A nanobody against a Rubrobacter PucR family transcriptional regulator

The surface this nanobody covers is made of two helical stretches and the loop leading into the second, with hydrophobic side chains in the middle and charged ones around the edge. It belongs to a PucR family transcriptional regulator from Rubrobacter, and the sequence used may be a single domain of that protein. All structures and binding effects described here are inferred by computation, not observed in experiments.

Target sequence: MSPEPQDLDRLLGDLGGSEVLDGFAALISPLERYDREHNSDLAKTLRVYFESNANASEAAQRLYLHRNSLNYRLLRVQSITGLDLGDPKAKLALQLGLLRATERDRANEPQHPQQVAGNGDRNSQG

Starting nanobody, 114 residues: QVQLQESGGGLVQAGGSLRLSCAASGSTSRISYFGWYRQAPGKQREFVAISVLVFDISAGSVKGRFTISRDNAKNTVYLQMNSLEPEDTAVYYCNVKASKPEYWGQGTQVTVSA

The predicted pose of the binder on its target:
């Protein structure tokens, strides 16, 4: 009998929590830094691209972008990360990095927005 | 705590080769990955290669020319750099993760003359 769908989500969540993937998350960090510095959504673009089974037309539709705008964003992703999205090993590495980065972001989020006055000098990352 | 020492850099003519080494010492049990990064003057540090689990991955710009390898018994990682181009000129940094936080070497200069 095949595992339940929620078992797969649990396995992926557990994997994303593993420090063994920290090296892959480092491949994503330059993209996240670029997004923060430029108020852009390249990391989200890459995530939607992979969720669309690496289909650029579908990803563009989901992101409400023209196909040319999506293609430009993917070229920027390759330039910033240094990885070729046409290379299957690089695609897998980026997906593992995104999985780890998403889980690290969830673990580092404030629990509740109760302490608005106390967060003027902090960020969620060191 | 982990201490990293890069070596093997230097001046080389375009088309030549260099082999960089990074030896880890100190509390080196359970080093889980090694990486190589580089920073050219006026540019941000960029990914070159990483060895983690069964994966050895090089950046697209150096794929086929640079190969990462490691000797776990000596806690040493290597970067074999072939067919060097002037654009490869940079300070090369070794990076490891054994626990949090990450550890970085001081860097070794690679200069490729035309």
């Amino acid at each position: 009998m095949s595992p339940e769908p929620q078992d797969l989500d649990r396995l992926l969540g557990d994997l994303g929590g593993s420090e063994v993937l920290d090296g892959f998350a480092a491949l994503i960090s330059p993209l996240e830094r670029y997004d923060r510095e430029h108020n852009s959504d390249l990391a989200k673009t890459l995530r939607v691209y992979f969720e669309s089974n690496a289909n650029a037309s579908e990803a563009a539709q989901r992101l409400y972008l023209h196909r040319n705008s999506l293609n430009y964003r993917l070229l920027r992703v390759q330039s910033i990360t240094g990885l070729d999205l046409g290379d299957p090993k690089a695609k897998l590495a980026l997906q593992l990095g995104l999985l780890r980065a998403t889980e690290r972001d969830r673990a580092n989020e404030p629990q509740h927005p109760q302490q608005v006055a106390g967060n003027g000098d902090r960020n969620s990352q060191g | 705590q982990v201490q990293l020492q890069e070596s093997g850099g230097g001046l080389v003519q375009a088309g030549g080769s260099l082999r960089l080494s990074c030896a880890a010492s100190g509390s080196t049990s359970r080093i889980s990955y090694f990486g190589w990064y580089r920073q050219a003057p006026g540019k941000q540090r960029e990914f070159v290669a990483i060895s983690v689990l069964v994966f050895d991955i090089s950046a697209g710009s150096v794929k086929g020319r640079f190969t990462i390898s490691r000797d776990n018994a000596k806690n040493t990682v290597y970067l074999q750099m072939n067919s060097l181009e002037p654009e490869d000129t940079a300070v090369y940094y070794c990076n490891v993760k054994a626990s949090k936080p990450e550890y970085w070497g001081q860097g070794t200069q690679v200069t490729v003359s035309a």

Numbering is sequential along each chain and follows no antibody scheme. At the start, the nanobody's Y33 (CDR1), I50, V52 and L53 (CDR2) and K97 (CDR3) lie along the target helix spanning E19 to L27. Its F55, D56 and I57 (CDR2) meet target K89, while framework F47 and G60 reach the target loop at G82 and L83. Mutations are always in the nanobody, and each design is built on and compared with the working design, the best one so far.

The first design is I50V/V52I, which moves a methyl group between two CDR2 positions. I50 rests on target G23 and V52 on target F24. The pair is predicted to be advantageous and becomes the working design. The nanobody shifts, leaving V50 just brushing target L27 while I52 spans target G23, F24 and L27. The longer side chain plausibly covers this hydrophobic helix face better, although neither mutation is tested alone.

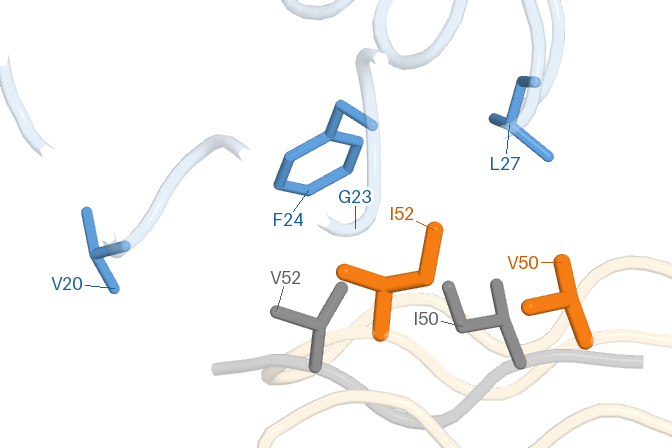
I50V/V52I beside target V20, G23, F24 and L27, with old side chains gray, new ones orange and target residues blue. Here and below, any dashes link polar atoms that lie close in one sampled model; the discussion ignores those that don't recur across predictions.

K97L replaces a CDR3 lysine that, since the shift, has left target D22 and lies against target A26. It comes out ahead in the prediction and is kept. L97 sits against target D22. Leucine may be easier to bury at the helix edge than a charged lysine, but trading one contact for another does not clearly explain the gain.

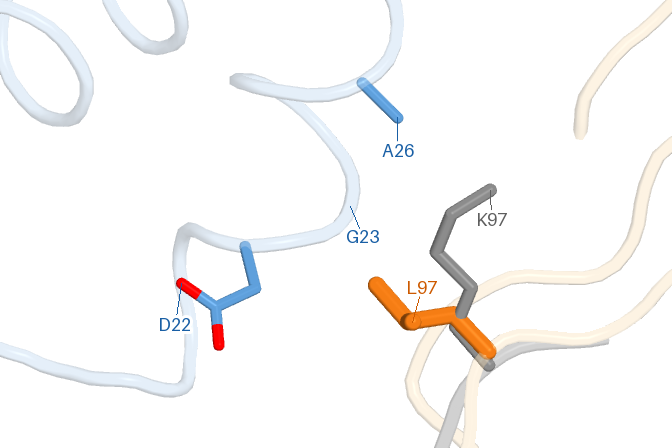
K97L with target D22, G23 and A26.

In Y33Q/I52N, two amides replace the tyrosine covering target G23 and A26 and the isoleucine on target G23, F24 and L27. The result is computed to be strongly unfavorable, with no reliable placement of the nanobody. Polar groups probably pay to shed water on this nonpolar patch and get little in return.

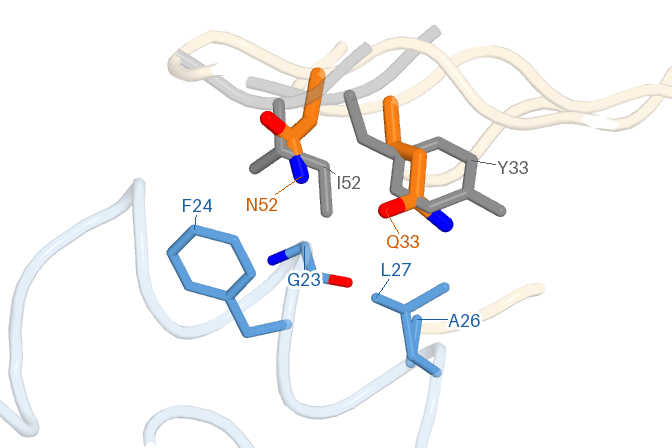
Y33Q/I52N with target G23, F24, A26 and L27.

R30G/L53P/D56L changes three residues: R30 in CDR1 forms a salt bridge with target E19, L53 lies on target V20 and F24, and D56 grazes target K89. Together the mutations are predicted to be severely damaging, and the binding mode becomes uncertain. Proline might distort CDR2, but the effect cannot be assigned to any one change.

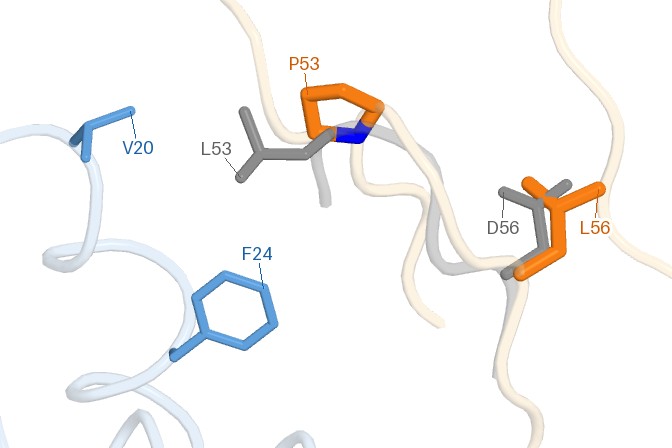
L53P/D56L overlaid on the earlier design's pose, with target V20 and F24.

Further along CDR2, I57 leans on target K89 and A90, and A59 lightly touches target G82. The design I57E/A59Q falls far behind in the prediction and has no dependable complex. Glutamate might seem a partner for the lysine, but the isoleucine probably uses that residue's hydrocarbon stem, a contact that a carboxylate would serve poorly.

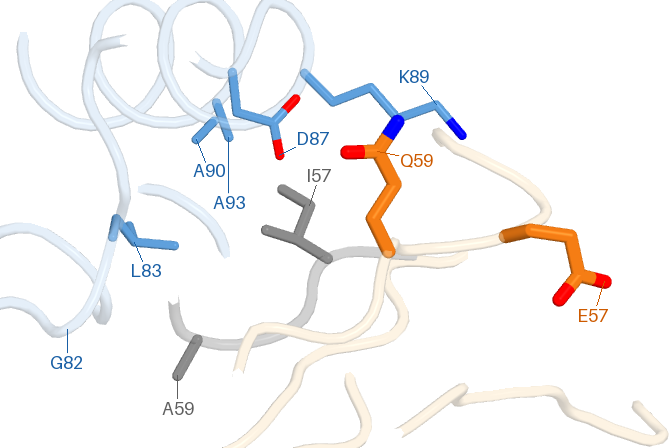
I57E/A59Q overlaid on the earlier design's pose, with target G82, L83, D87, K89, A90 and A93.

I52D/F55Y alters both sides of target F24, since I52 covers it along with G23 and L27, and F55 contacts it along with L92. The pair is computed to be highly unfavorable, and no bound arrangement can be trusted. A charge and a hydroxyl both enter a hydrophobic area, with the buried aspartate likely the greater cost.

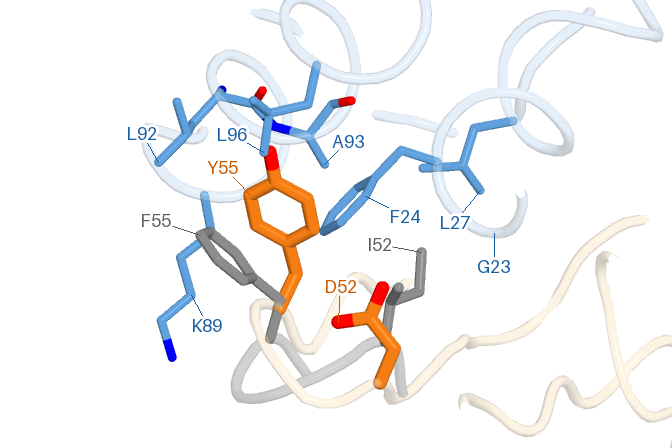
I52D/F55Y overlaid on the earlier design's pose, with target G23, F24, L27, K89, L92, A93 and L96.

The next design is F34M/F55L/S58P/S99R. F55 sits on target F24 and L92, S99 in CDR3 skims target D22, and F34 and S58 have no stable contact. The set is predicted to be advantageous, and all four mutations carry forward. L55 keeps both partners, so an aromatic ring appears unnecessary there. P58 just reaches target L83, while M34 and R99 make no lasting contact. Proline may stiffen the end of CDR2, but the source of the gain is unresolved.

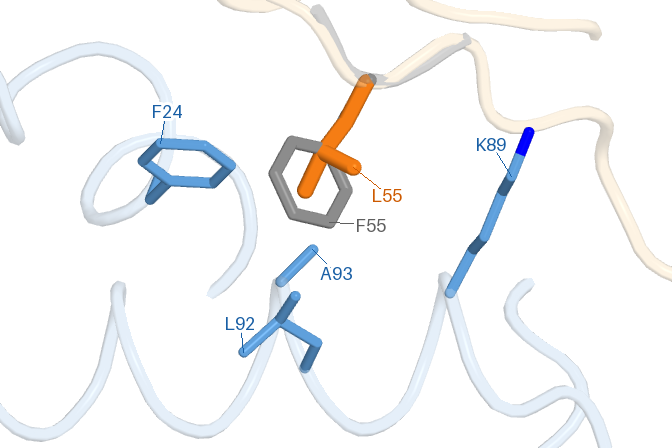
F55L with target F24, K89, L92 and A93.

S32L/Y33F/L53G acts along the first target helix, where S32 grazes D22 and G23, Y33 covers G23 and A26, and L53 contacts V20 and F24. It comes out far behind in the prediction, without a credible docked structure. Added bulk, a lost hydroxyl and a lost side chain arrive together, so the cause is unclear.

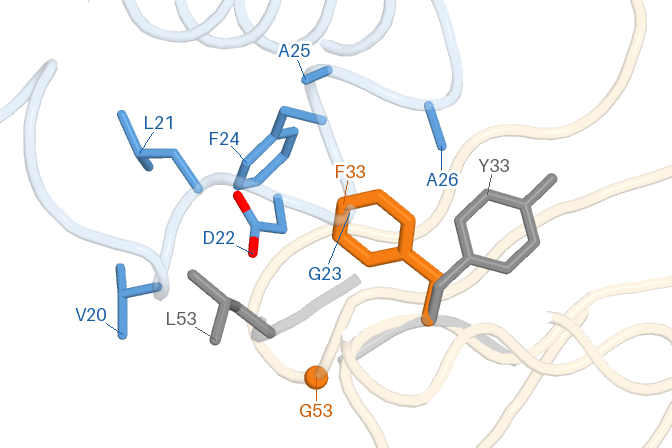
Y33F/L53G overlaid on the earlier design's pose, with target V20 through A26.

With I52T/L97Y, the mutated residues are the isoleucine across target G23, F24 and L27 and the leucine on target D22. This design is computed to be unfavorable and is dropped. The nanobody still docks but shifts. Y97 spreads over target D22, G23 and A26, while T52 retains only F24. Nanobody F47 trades target G82 for L27, and L53 loses target F24. The tyrosine's wider reach apparently does not offset poorer coverage of the hydrophobic center.

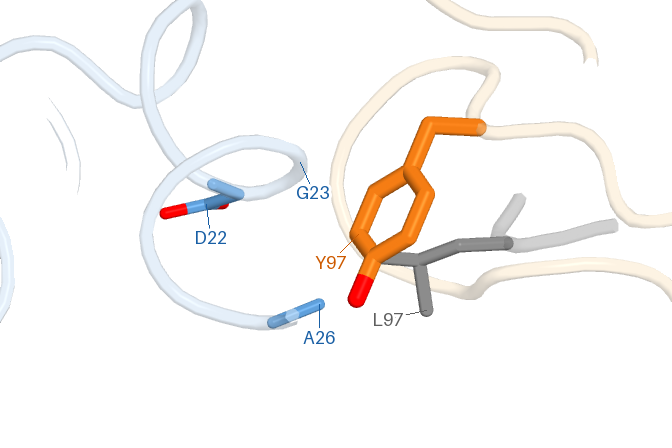
L97Y with target D22, G23 and A26.

R30K/L53I/I57F/L97G touches both helices. R30 pairs with target E19, L53 meets target V20 and F24, I57 meets target K89 and A90, and L97 meets target D22. The combination is predicted to be very damaging, leaving the nanobody's position undetermined. A ring at 57 may fit poorly and glycine at 97 removes a contact, but four changes obscure the cause.

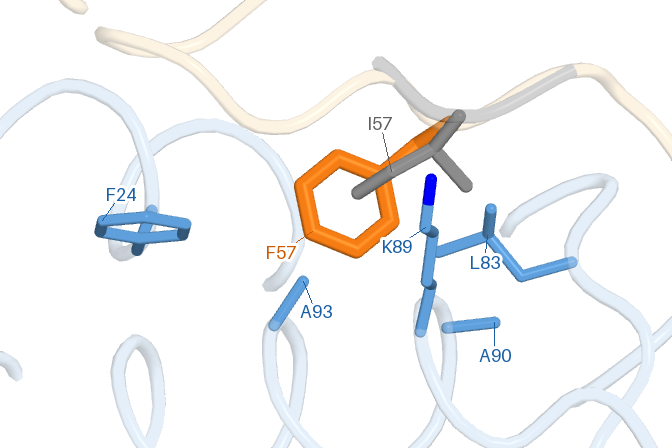
I57F overlaid on the earlier design's pose, with target F24, L83, K89, A90 and A93.

R30G/I52V removes the arginine paired with target E19 and shortens the isoleucine on target G23, F24 and L27. It is predicted to be tolerated, with essentially no change, and the working design stays as it is. V52 holds target G23 and F24 but loses L27, and G30 has no steady contact. Nanobody R99 now forms a salt bridge with target E19, which may compensate for losing R30.

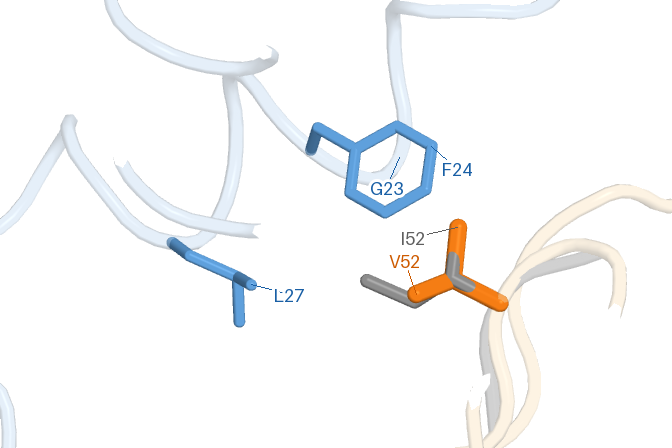
I52V with target G23, F24 and L27.

Y33S/L53G/V54G shrinks three side chains. Y33 lies over target G23 and A26, L53 over target V20 and F24, and V54 has no regular partner. The design comes out ahead in the prediction and becomes the working design. S33 and G54 make no steady contact, and G53 only skims target F24. Nanobody L97 gains target G23 and R99 pairs with target E19, while I52 loses target L27 and L55 loses target F24. With so much contact lost, the gain is hard to explain, though smaller residues may let the loops settle more comfortably. L53G, also present in an earlier rejected design, is evidently acceptable in this setting.

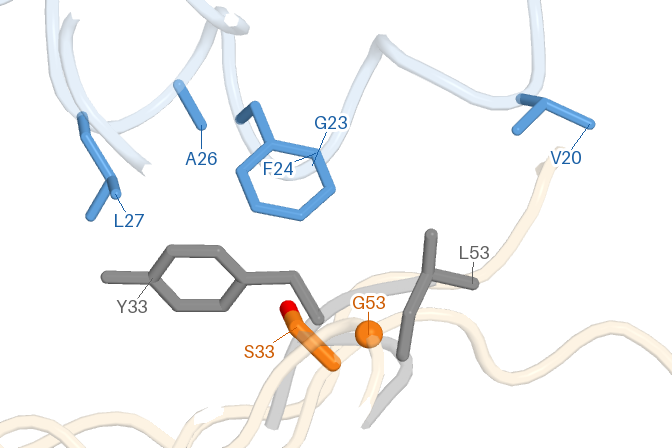
Y33S/L53G with target V20, G23, F24, A26 and L27.

In I52W/L55T/A59H/L97F, the old residues are I52 on target G23 and F24, L55 on target L92, A59 near target G82, and L97 on target D22 and G23. The outcome is computed to be strongly unfavorable, and docking is unreliable. Three new rings may crowd the interface, while threonine offers target L92 less hydrophobic surface.

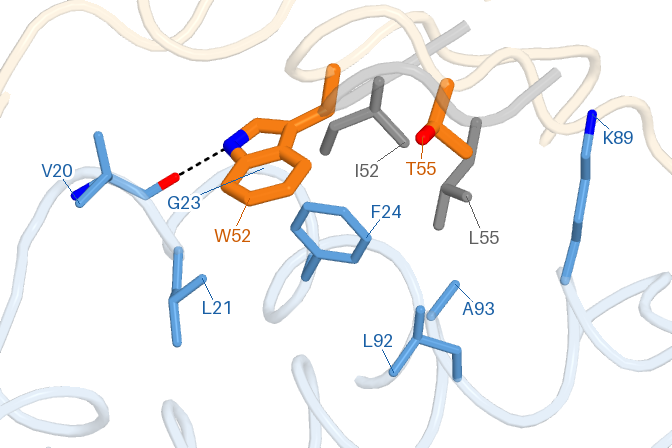
I52W/L55T with target V20, L21, G23, F24, K89, L92 and A93.

I52A/I57R replaces the isoleucine on target G23 and F24 and the one on target K89 and A90. It is predicted to be severely damaging, with no well-defined complex. Alanine is probably too short to cover the patch, and arginine brings a positive charge up to the target's lysine.

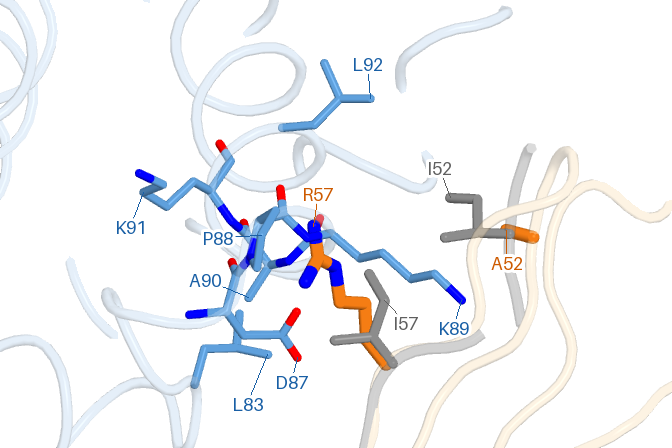
I52A/I57R overlaid on the earlier design's pose, with target L83 and D87 through L92.

I52L/I57M/P58G/L97E revisits those two isoleucines, along with P58, which brushes target L83 and D87, and L97, which rests on target D22 and G23. The design lands far behind in the prediction and finds no convincing position. Glutamate may repel target D22 and glycine may loosen CDR2, so the two conservative hydrophobic swaps cannot be judged separately.

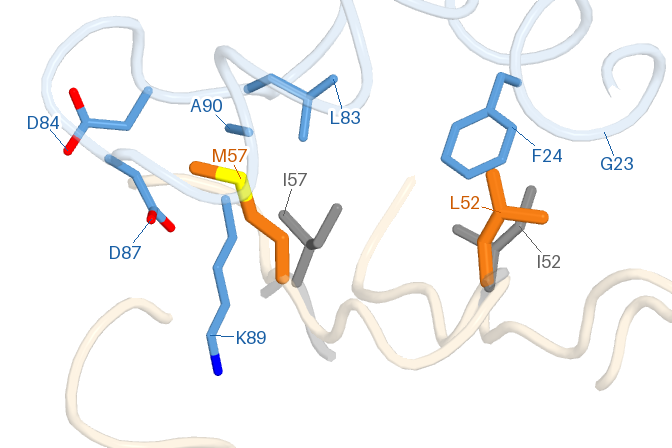
I52L/I57M overlaid on the earlier design's pose, with target G23, F24, L83, D84, D87, K89 and A90.

A59Y/R99H enlarges the alanine beside target G82 and replaces the arginine paired with target E19. The pair is computed to be highly unfavorable, and the bound geometry is again uncertain. Glutamine, histidine and tyrosine at 59 all occur in heavily penalized designs, suggesting little room by the target loop, although the lost arginine could also matter.

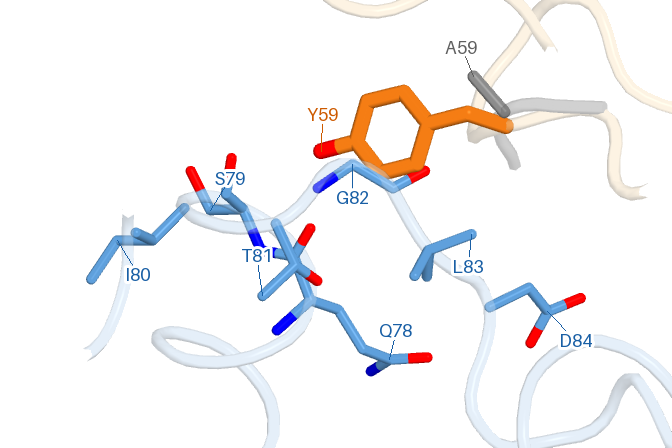
A59Y overlaid on the earlier design's pose, with target Q78 through D84.

S32L/P101T changes a CDR1 serine in slight contact with target G23 and a CDR3 proline with no steady contact. The pair is predicted to be advantageous and is carried forward. L32 lightly touches target E19, V20, D22 and G23, T101 still has no partner, and L97 loses target G23. Leucine may use room freed by the smaller residues at 33 and 53, which could explain why it fares differently here than in S32L/Y33F/L53G, though P101T may contribute.

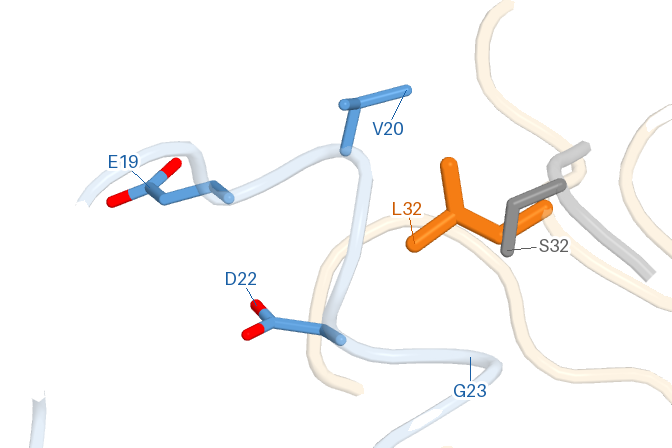
S32L with target E19, V20, D22 and G23.

L32Q/G53Y replaces that leucine, with its light contacts from target E19 to G23, and the glycine skimming target F24. It comes out level in the prediction and is not adopted. Q32 hydrogen-bonds to the backbone of target E19 and G23. Y53 hydrogen-bonds to the backbone of target V20 and lies against F24, and L97 settles onto target D22. The new bonds may only repay the cost of removing water from these polar groups.

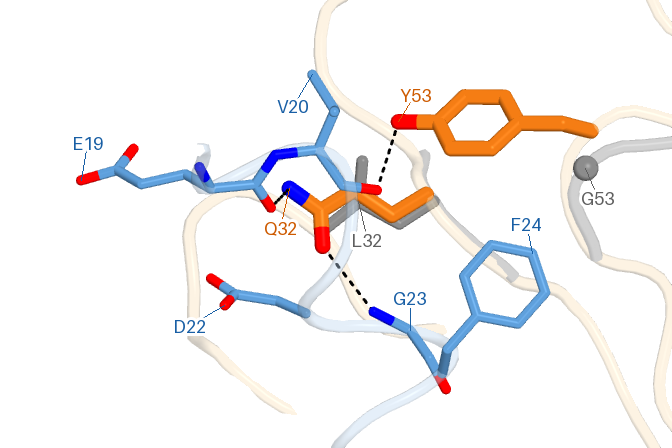
L32Q/G53Y with target E19, V20, D22, G23 and F24.

The best design overall is the one completed by S32L/P101T. It carries S32L/Y33S/F34M/I50V/V52I/L53G/V54G/F55L/S58P/K97L/S99R/P101T and comes out far ahead of the start in the prediction, with a confidently modelled interface.

Final nanobody: QVQLQESGGGLVQAGGSLRLSCAASGSTSRILSMGWYRQAPGKQREFVAVSIGGLDIPAGSVKGRFTISRDNAKNTVYLQMNSLEPEDTAVYYCNVLARKTEYWGQGTQVTVSA

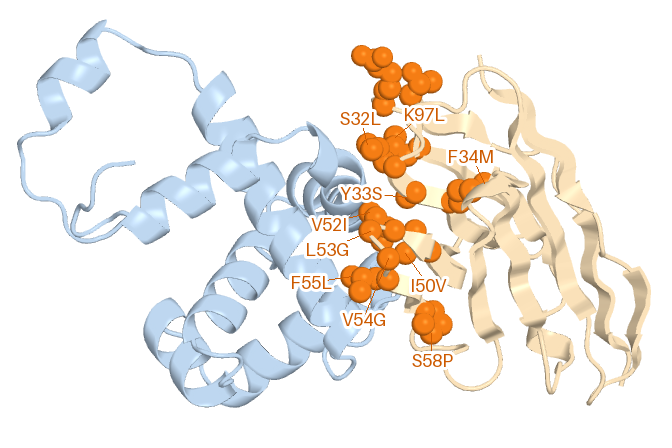
The whole final complex, with the target pale blue, the nanobody pale orange and side chains that differ from the start as orange spheres.

The predictions favor a binder that presents compact hydrophobic side chains to both target helices: isoleucine or valine at 52 on target G23 and F24, leucine at 55 on target L92, and isoleucine at 57 on target K89 and A90. The framework holds the target loop, with F47 on G82 and L83 and a backbone hydrogen bond from G60 to G82. At the rim, nanobody K63 and K100 form salt bridges with target D87 and D22, respectively, although K100 also lies near the like charge of target R100. Leucine is preferred to lysine at 97, while positions 32 and 53 accept quite different side chains, depending on their neighbors.

The predictions argue against polar, charged, very small or very bulky residues at 52, replacing the isoleucine at 57, and enlarging the alanine at 59. These warnings all come from combined mutations, so they describe patterns and do not establish single-residue effects. Extra contacts and hydrogen bonds do not by themselves improve predicted binding to this target.